Binder design against a Paenibacillus acetyltransferase

The target is a RimJ/RimL family protein N-acetyltransferase from Paenibacillus.

Target sequence: MESFVIKALDGKKRNEEFPYIVYDKELKKIVGTTRYLRISEQSRNLNIGSTWYSPEVWRTKVNTECKYLLLKFAFEQWEAVRVELITTPDNTRSQKAIERLGAVREGIFRKKYNQRDYIIYSVIDDEWKCVKERLEGFLSDTGTSTRQEVDFMNIRCDCRT

Starting minibinder: VYDDDDYQYVGSFKDDGATLIAILTVKYKDRDPDNEYILVGTVFYYDENGNLIETETIIMIEQ

Structure prediction before any mutation:
Amino acid sequence: MESFVIKALDGKKRNEEFPYIVYDKELKKIVGTTRYLRISEQSRNLNIGSTWYSPEVWRTKVNTECKYLLLKFAFEQWEAVRVELITTPDNTRSQKAIERLGAVREGIFRKKYNQRDYIIYSVIDDEWKCVKERLEGFLSDTGTSTRQEVDFMNIRCDCRT
Amino acid sequence: VYDDDDYQYVGSFKDDGATLIAILTVKYKDRDPDNEYILVGTVFYYDENGNLIETETIIMIEQ
Repeated sequence: MESFVIKALDGKKRNEEFPYIVYDKELKKIVGTTRYLRISEQSRNLNIGSTWYSPEVWRTKVNTECKYLLLKFAFEQWEAVRVELITTPDNTRSQKAIERLGAVREGIFRKKYNQRDYIIYSVIDDEWKCVKERLEGFLSDTGTSTRQEVDFMNIRCDCRT
Repeated sequence: VYDDDDYQYVGSFKDDGATLIAILTVKYKDRDPDNEYILVGTVFYYDENGNLIETETIIMIEQ
């Protein structure tokens, strides 16, 4: 299975978010979207979230591969020291997926966004090597997986149109 | 925000050596008010010369 994350622009010219569309090379179609959120250059922190996928790629490695590529770029190119992941207390599937990659649960944000509680997890730069090896292990377990680095292409557009 | 102004997402990529452009359009009103986990969008695919190759509807589920 091959997929990659394509950098996209929404209409907001804010340096706080970078949206991506996800292209599945085997299906030859766009299968979802995800983004970096709450980007702080000063703190070298960001969040990965706002993630949506077509049911066509459920039970595939697409989510795992996209997280791998986004974390790899964040730590190895953008030089993040901390990457955050959040989900809600009632989303046990998301909680298990975040924990499986080796993220550390830090607590609960009480009514911080959308009047909802969120569980906050993180991965820090010291942990990236271990998390990277873990994710690479998951991606190779299908026996036919080809490891791929997503080619990010910068496209500028005005989404006000 | 009610209207996040995020109507279009544009990406460029290579597929088998050819450069493609994909535009994912999502309107806030296409969100199911009874199921906040669903977004519906339209994807337009263009070749490098700007010719429309394909259009598809996509349903996405919040992760």

All structures and binding outcomes here are computed predictions, and none comes from an experiment.

Step 1. Y9L replaces a tyrosine in the binder's first strand that lies against target A8, P19 and I21 and hydrogen-bonds to R35. Predicted affinity rises, and this design becomes the reference. Leucine gives up the hydrogen bond, keeps the other contacts and adds target D10. A smaller aliphatic side chain probably fits this largely nonpolar patch more comfortably.

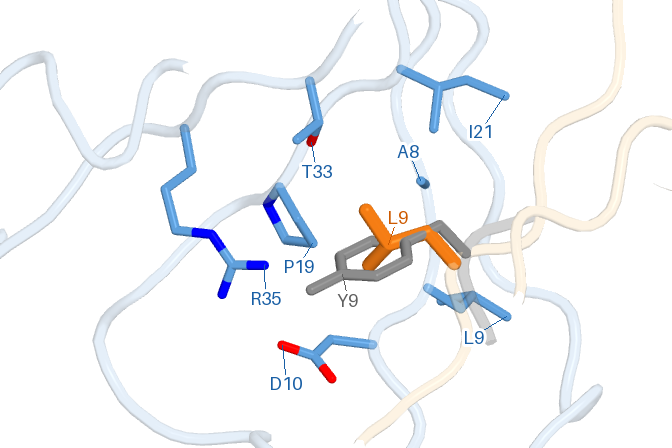
Y9L near target P19, I21 and R35, with the old side chain in gray, the new one in orange and target residues in blue. In every panel, a dashed line is a polar contact in that particular model; the description keeps to bonds found in a majority of the models.

Step 2. In Q8S+F13L+N35D+L39Y, binder Q8 starts with a backbone hydrogen bond to target G11, F13 contacts I6, Y23 and M153, N35 grazes D90, and L39 rests on W52. The design is predicted to bind worse and is dropped. The pose shifts, S8 loses steady contact, L13 loses target I6, and Y39 stays on W52. Binder D35 gains a backbone hydrogen bond to target R116 but sits near D90, where charge repulsion may contribute to the loss.

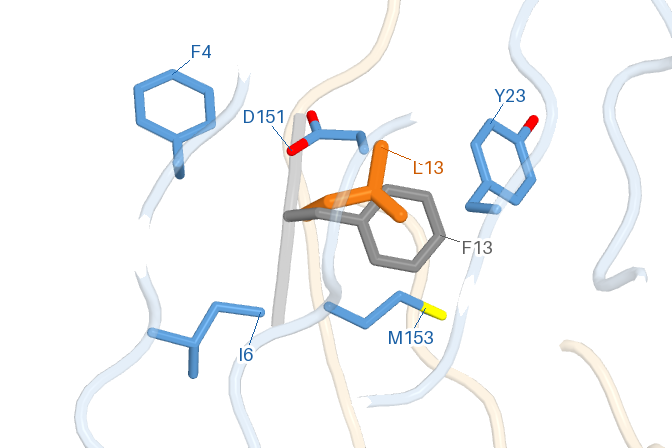
F13L beside target I6, Y23 and M153.

Step 3. D6L+L9I+V43A alters the binder's light touch on target K12, its leucine on the P19/I21 patch, and a third-strand valine against I30. The modelled interface deteriorates, so the reference stands. Binder L6 has no steady partner, I9 retains only target I21, and A43 hardly reaches I30. Thinner packing at both hydrophobic sites is a plausible cause.

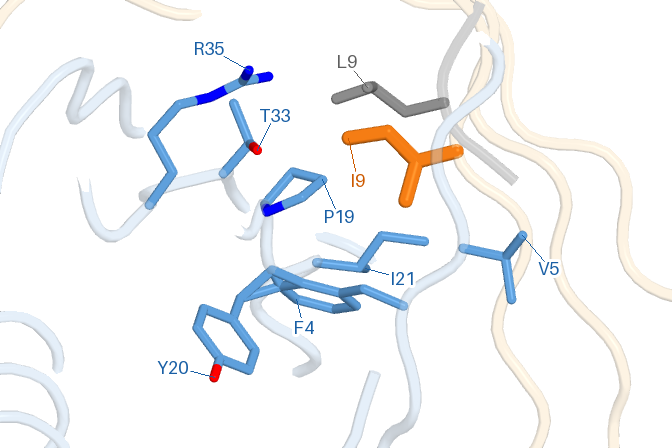
L9I with target P19, I21 and T33.

Step 4. V10Q+S12T+Y37W comes next. Binder V10 makes a backbone hydrogen bond with target L9 and contacts C159, S12 brushes I6 and M153, and the loop residue Y37 meets W52 and R116. The modelled interface improves, and all three substitutions enter the reference. Yet Q10 only skims target K7, T12 has no steady contact, and W37 keeps just W52. These contacts do not explain the gain, and no single substitution can take the credit.

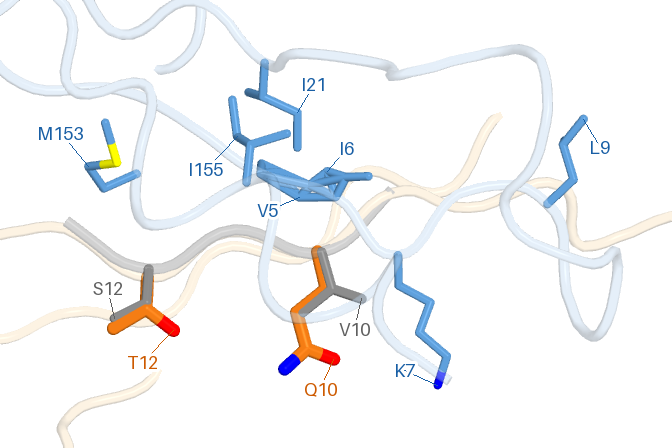
V10Q and S12T near target I6, K7, L9 and M153.

Step 5. Q10Y+L24D+E36D+I59L changes lightly engaged binder residues: Q10 is near target K7, L24 near I21 and I59 near Y53 to P55, while E36 has no steady partner. Predicted affinity falls sharply, and the set is discarded. Y10 and D24 make no lasting contact, and D36 and L59 only marginal ones. In a shifted pose, binder L9 loses target I21 and D15 loses Y23. A charge at position 24, beside a hydrophobic patch, may be what unsettles the fit.

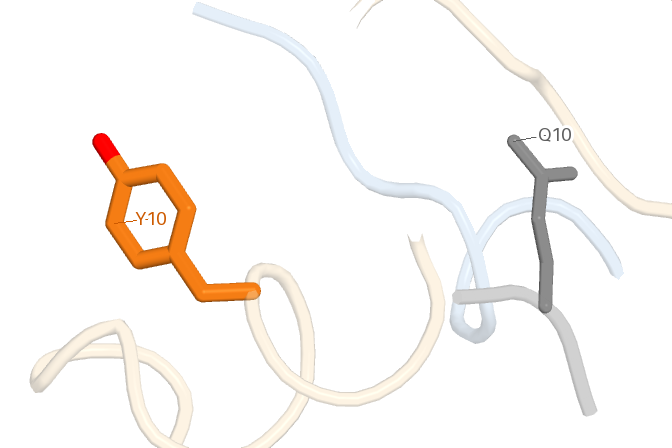
Q10Y, with the old binder laid onto the new pose and no target residue close enough to draw.

Step 6. Y45F removes the hydroxyl from a third-strand tyrosine that lies against target I30 and hydrogen-bonds to its backbone. The variant is predicted to bind worse, so tyrosine stays. Phenylalanine still contacts target I30 and adds Y23, but cannot make the hydrogen bond. Since only the hydroxyl differs, that bond appears to be worth more than the added packing.

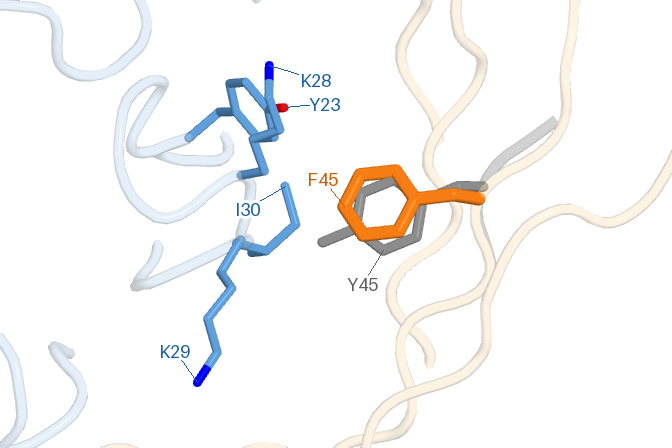
Y45F beside target Y23 and I30.

Step 7. L9E puts an acid in place of the binder leucine covering target P19 and I21. Predicted affinity falls, and leucine is retained. Glutamate keeps both contacts and forms a salt bridge with target R35. The ion pair probably fails to repay the cost of stripping water from a carboxylate next to nonpolar side chains.

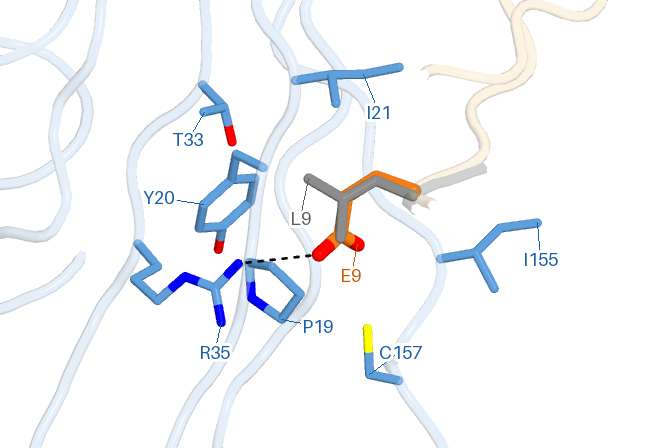
L9E with target P19, I21 and R35.

Step 8. L9M swaps the same leucine, on target P19 and I21, for an unbranched hydrophobic residue. The modelled interface deteriorates, leaving the reference unchanged. Methionine contacts target I21 and T33 but leaves P19, suggesting that shape matters here as well as hydrophobicity.

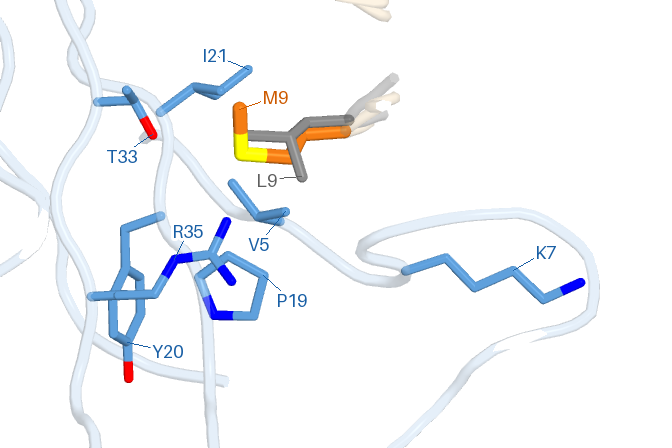
L9M among target P19, I21 and T33.

Step 9. L9E+W37D+L39K+M60L changes the binder leucine on target P19 and I21 along with three residues on W52, of which M60 also reaches G32, T33 and Y53. This design is predicted to bind far worse and is set aside. The pose moves, E9 again pairs with target R35, and D37 all but leaves W52. Binder K39 stays on W52, and L60 keeps only W52 and Y53. L9E is unfavorable alone, and replacing the large ring at position 37 with an acid may compound the loss.

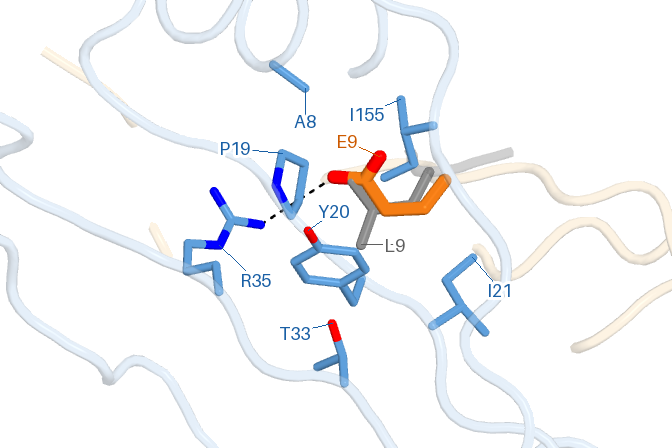
L9E near target P19, I21, T33 and R35.

Step 10. F13V+L39T+Q63S shrinks three binder side chains. F13 contacts target F4 and Y23, L39 contacts W52, and the terminal Q63 lies against T51 and Y53 with a backbone hydrogen bond to T51. Predicted affinity drops, and none is kept. V13 trades target F4 for I6, while T39 and S63 keep the same partners. Smaller side chains may bury less surface, and binder R31 now approaches the like-charged target R116.

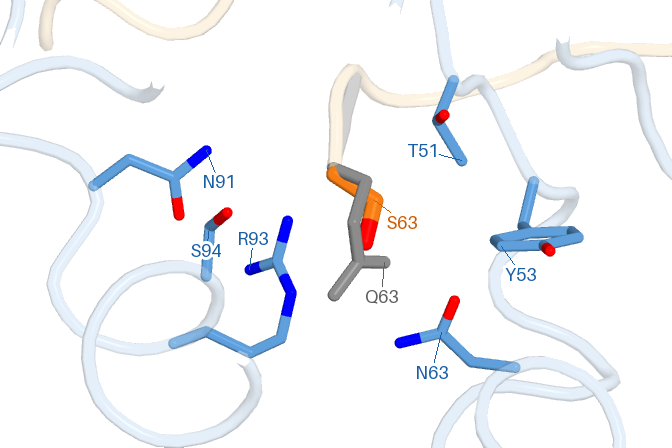
Q63S beside target T51, Y53 and N91.

Step 11. Q10Y, on its own, replaces a binder glutamine that just brushes target K7. The design is predicted to bind worse, and glutamine remains. Tyrosine makes only glancing contact with target K7 and I21. The ring finds little to pack against, though this does not clearly explain the loss.

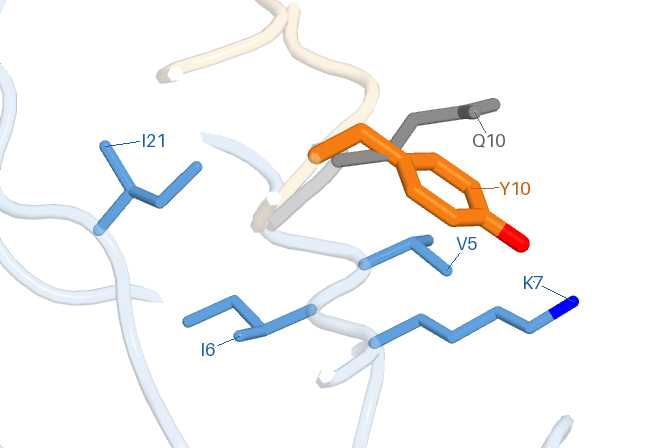
Q10Y near target K7 and I21.

Step 12. L9I moves the branch point of the binder side chain resting on target P19 and I21. The modelled interface deteriorates, so the reference keeps leucine. Isoleucine touches the same pair, but the pose shifts and binder L24 settles against target I21 and T33. Branching next to the backbone may demand a less favorable placement of the strand.

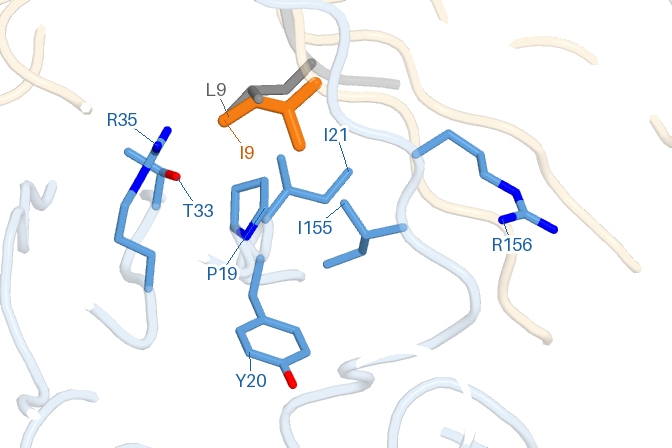
L9I against target P19 and I21.

Step 13. L39K+I59T+M60L+E62K reworks the binder around target W52, which L39, M60 and E62 all contact. M60 also meets target G32, T33 and Y53, E62 forms a salt bridge with R116, and I59 skims Y53 to P55. The result is predicted to bind better and becomes the reference.

Both lysines lie against target W52, where their long chains and positive charges could suit the aromatic ring. Binder T59 contacts target P55, L60 holds W52 and Y53, and E36 takes over the salt bridge to R116. L24 also gains target I21, while W37 loosens from W52. Credit belongs to the group, but L39K and M60L evidently need not cause a loss like that in step 9.

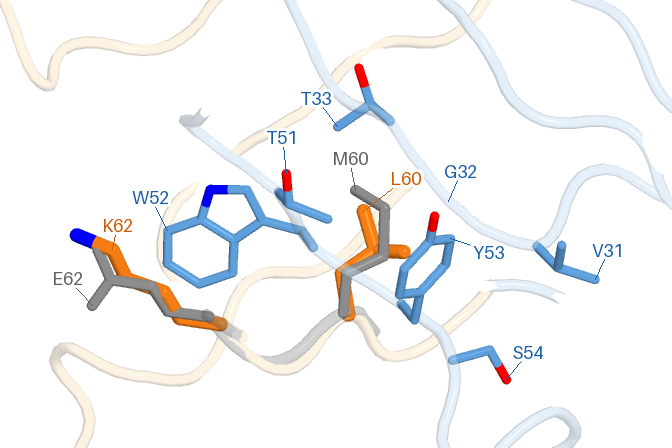
M60L and E62K around target G32, T33, W52 and Y53.

Step 14. L9F+E36R+Q63S changes the binder leucine on target P19 and I21, the glutamate paired with R116, and the terminal glutamine. That glutamine now contacts target T51 to Y53 and makes backbone hydrogen bonds with T51, N91 and S94. Predicted affinity falls steeply, and the design is dropped. F9 adds target T33, R36 turns to W58 with the salt bridge gone, and S63 loses W52 and S94. Charge reversal and a weaker terminal anchor could both contribute.

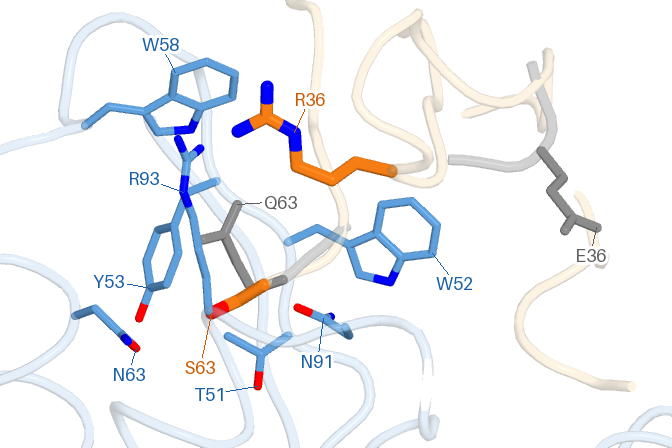
Q63S and E36R with target T51, W52, Y53, W58 and N91.

Step 15. L9Y+Q10K+I38V restores the starting tyrosine over target P19 and I21, and changes binder Q10, which grazes K7 and I21, and I38, which grazes W52. The modelled interface deteriorates badly, so the reference holds. Y9 contacts target I21 and T33 but not P19, while K10 and V38 remain marginal. The pose shifts and binder E36 loses its salt bridge. As in step 1, tyrosine seems a poorer fit than leucine, although it is not isolated here.

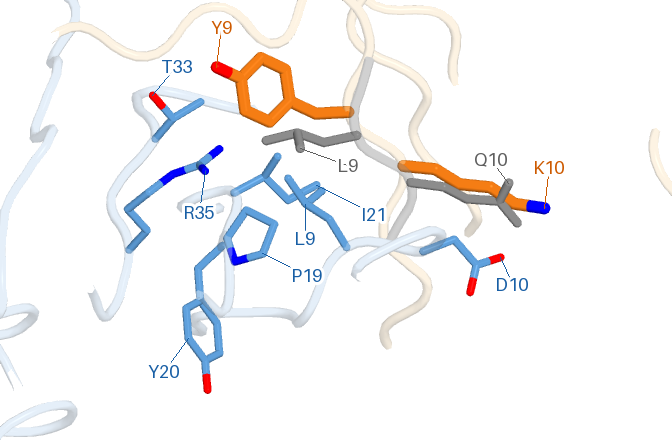
L9Y and Q10K near target D10, P19, I21 and T33.

Step 16. G11A+K14E+W37D alters three faint binder contacts: G11 with target I6 and I21, K14 with F4, and W37 with W52, T88 and R116. The design is predicted to bind worse and is not carried forward. A11 now rests against target I6 and A8, E14 stays near F4, and D37 forms a salt bridge with R116. These apparent gains leave the result unexplained, though W37D also featured in the loss at step 9.

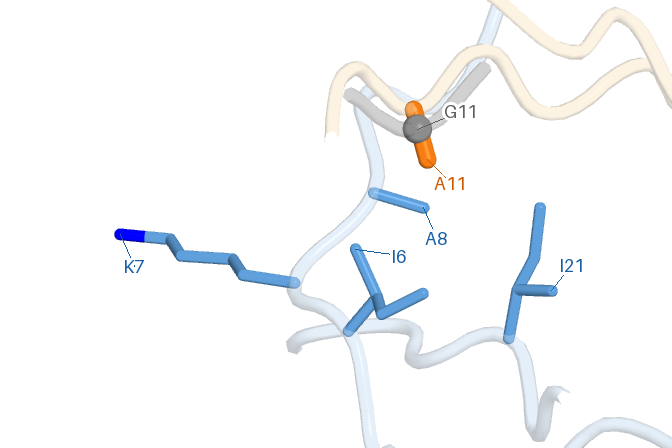
G11A beside target I6, A8 and I21.

Step 17. In Q10E+I23V+T59I+K62P, binder Q10 starts loosely beside target K7 and I21, I23 has no steady contact, T59 sits on P55 and K62 on W52. Predicted affinity declines, and the reference stays. E10 gains a backbone hydrogen bond with target L9, V23 remains unengaged, and I59 keeps P55. P62 keeps target W52 and adds a backbone hydrogen bond to R93, but neighboring Q63 loses its bond to N91. Proline may constrain the binder's tail unfavorably.

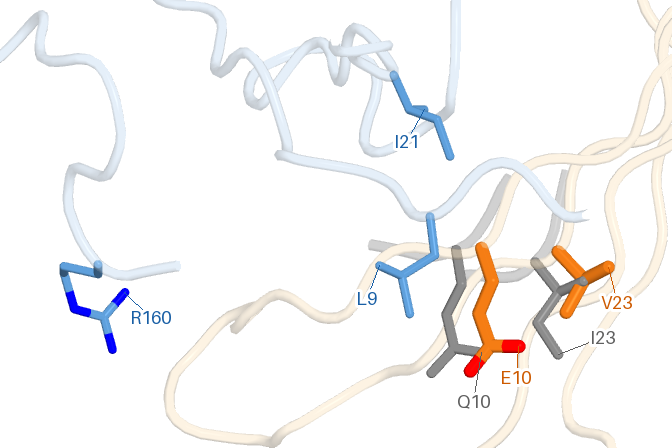
Q10E and I23V with target L9, I21 and R160.

Step 18. Y2W+Y7L+D15M+Y28W replaces three binder tyrosines that only brush the target, at N114, T33/R35 and W52 respectively. It also replaces D15, which hydrogen-bonds to target Y23 and forms a salt bridge with K28. The design is predicted to bind much worse and is discarded. Neither tryptophan finds a steady partner, and L7 stays peripheral. M15 lies against target Y23 and K28 without either polar bond, the likeliest cause of the loss.

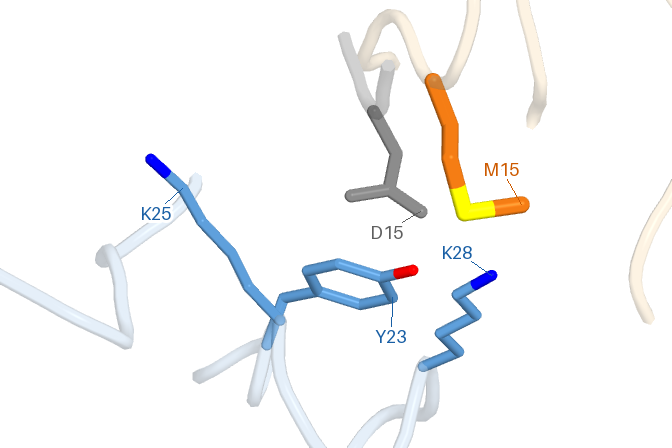
D15M beside target Y23 and K28.

Step 19. F13L, alone, replaces the binder phenylalanine lying against target Y23. Predicted affinity is essentially unchanged, and the reference keeps phenylalanine. Leucine holds target Y23 and adds M153, so an aromatic ring seems unnecessary here. This also suggests that the loss in step 2 came from the accompanying substitutions.

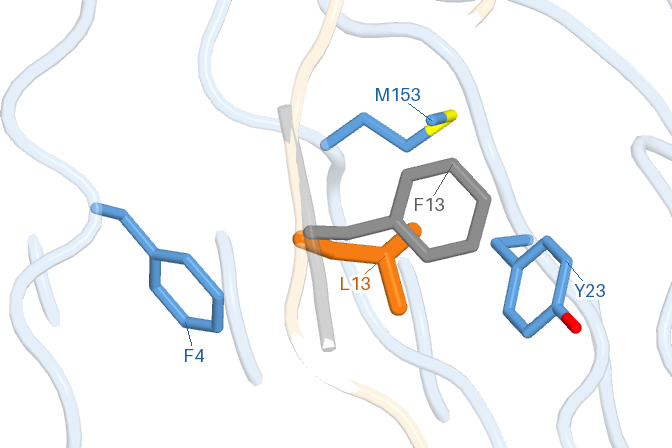
F13L with target F4, Y23 and M153.

The best design is that of step 13, carrying Y9L+V10Q+S12T+Y37W+L39K+I59T+M60L+E62K. It is predicted to bind far better than the start, and its interface is modelled with confidence.

Final sequence: VYDDDDYQLQGTFKDDGATLIAILTVKYKDRDPDNEWIKVGTVFYYDENGNLIETETITLIKQ

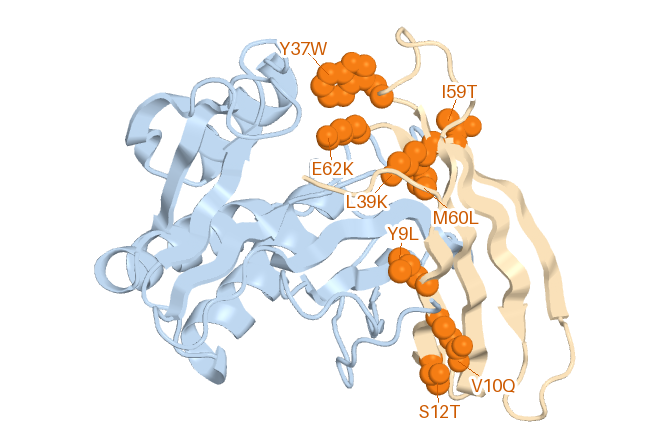
The final complex, with the target in pale blue, the binder in pale orange and side chains that differ from the start as orange spheres.

The predictions favor leucine at binder position 9 over target P19 and I21, with L24 alongside, and phenylalanine or leucine at 13 against target Y23. Target I30 is covered by binder V43, I58 and Y45, whose hydroxyl bonds to its backbone. Acidic side chains at binder 15 and 16 meet target K28, and another at 36 meets R116.

At the other end, the favored arrangement surrounds target W52 with binder K39, L60 and K62 and places T59 on P55. Binder I61 and Q63 pair through their backbones with target Y53 and T51. Apart from positions 9, 13 and 45, these preferences rest on grouped substitutions or on contacts that were never varied.

The predictions argue against charged, aromatic or differently shaped aliphatic residues at binder 9, tyrosine at 10, and loss of the hydroxyl at 45. More tentatively, they disfavor acids at 24 or 37, removing the acids at 15 or 36, and shortening the side chains at 43 or 63. A new salt bridge or an extra contact does not by itself raise predicted affinity.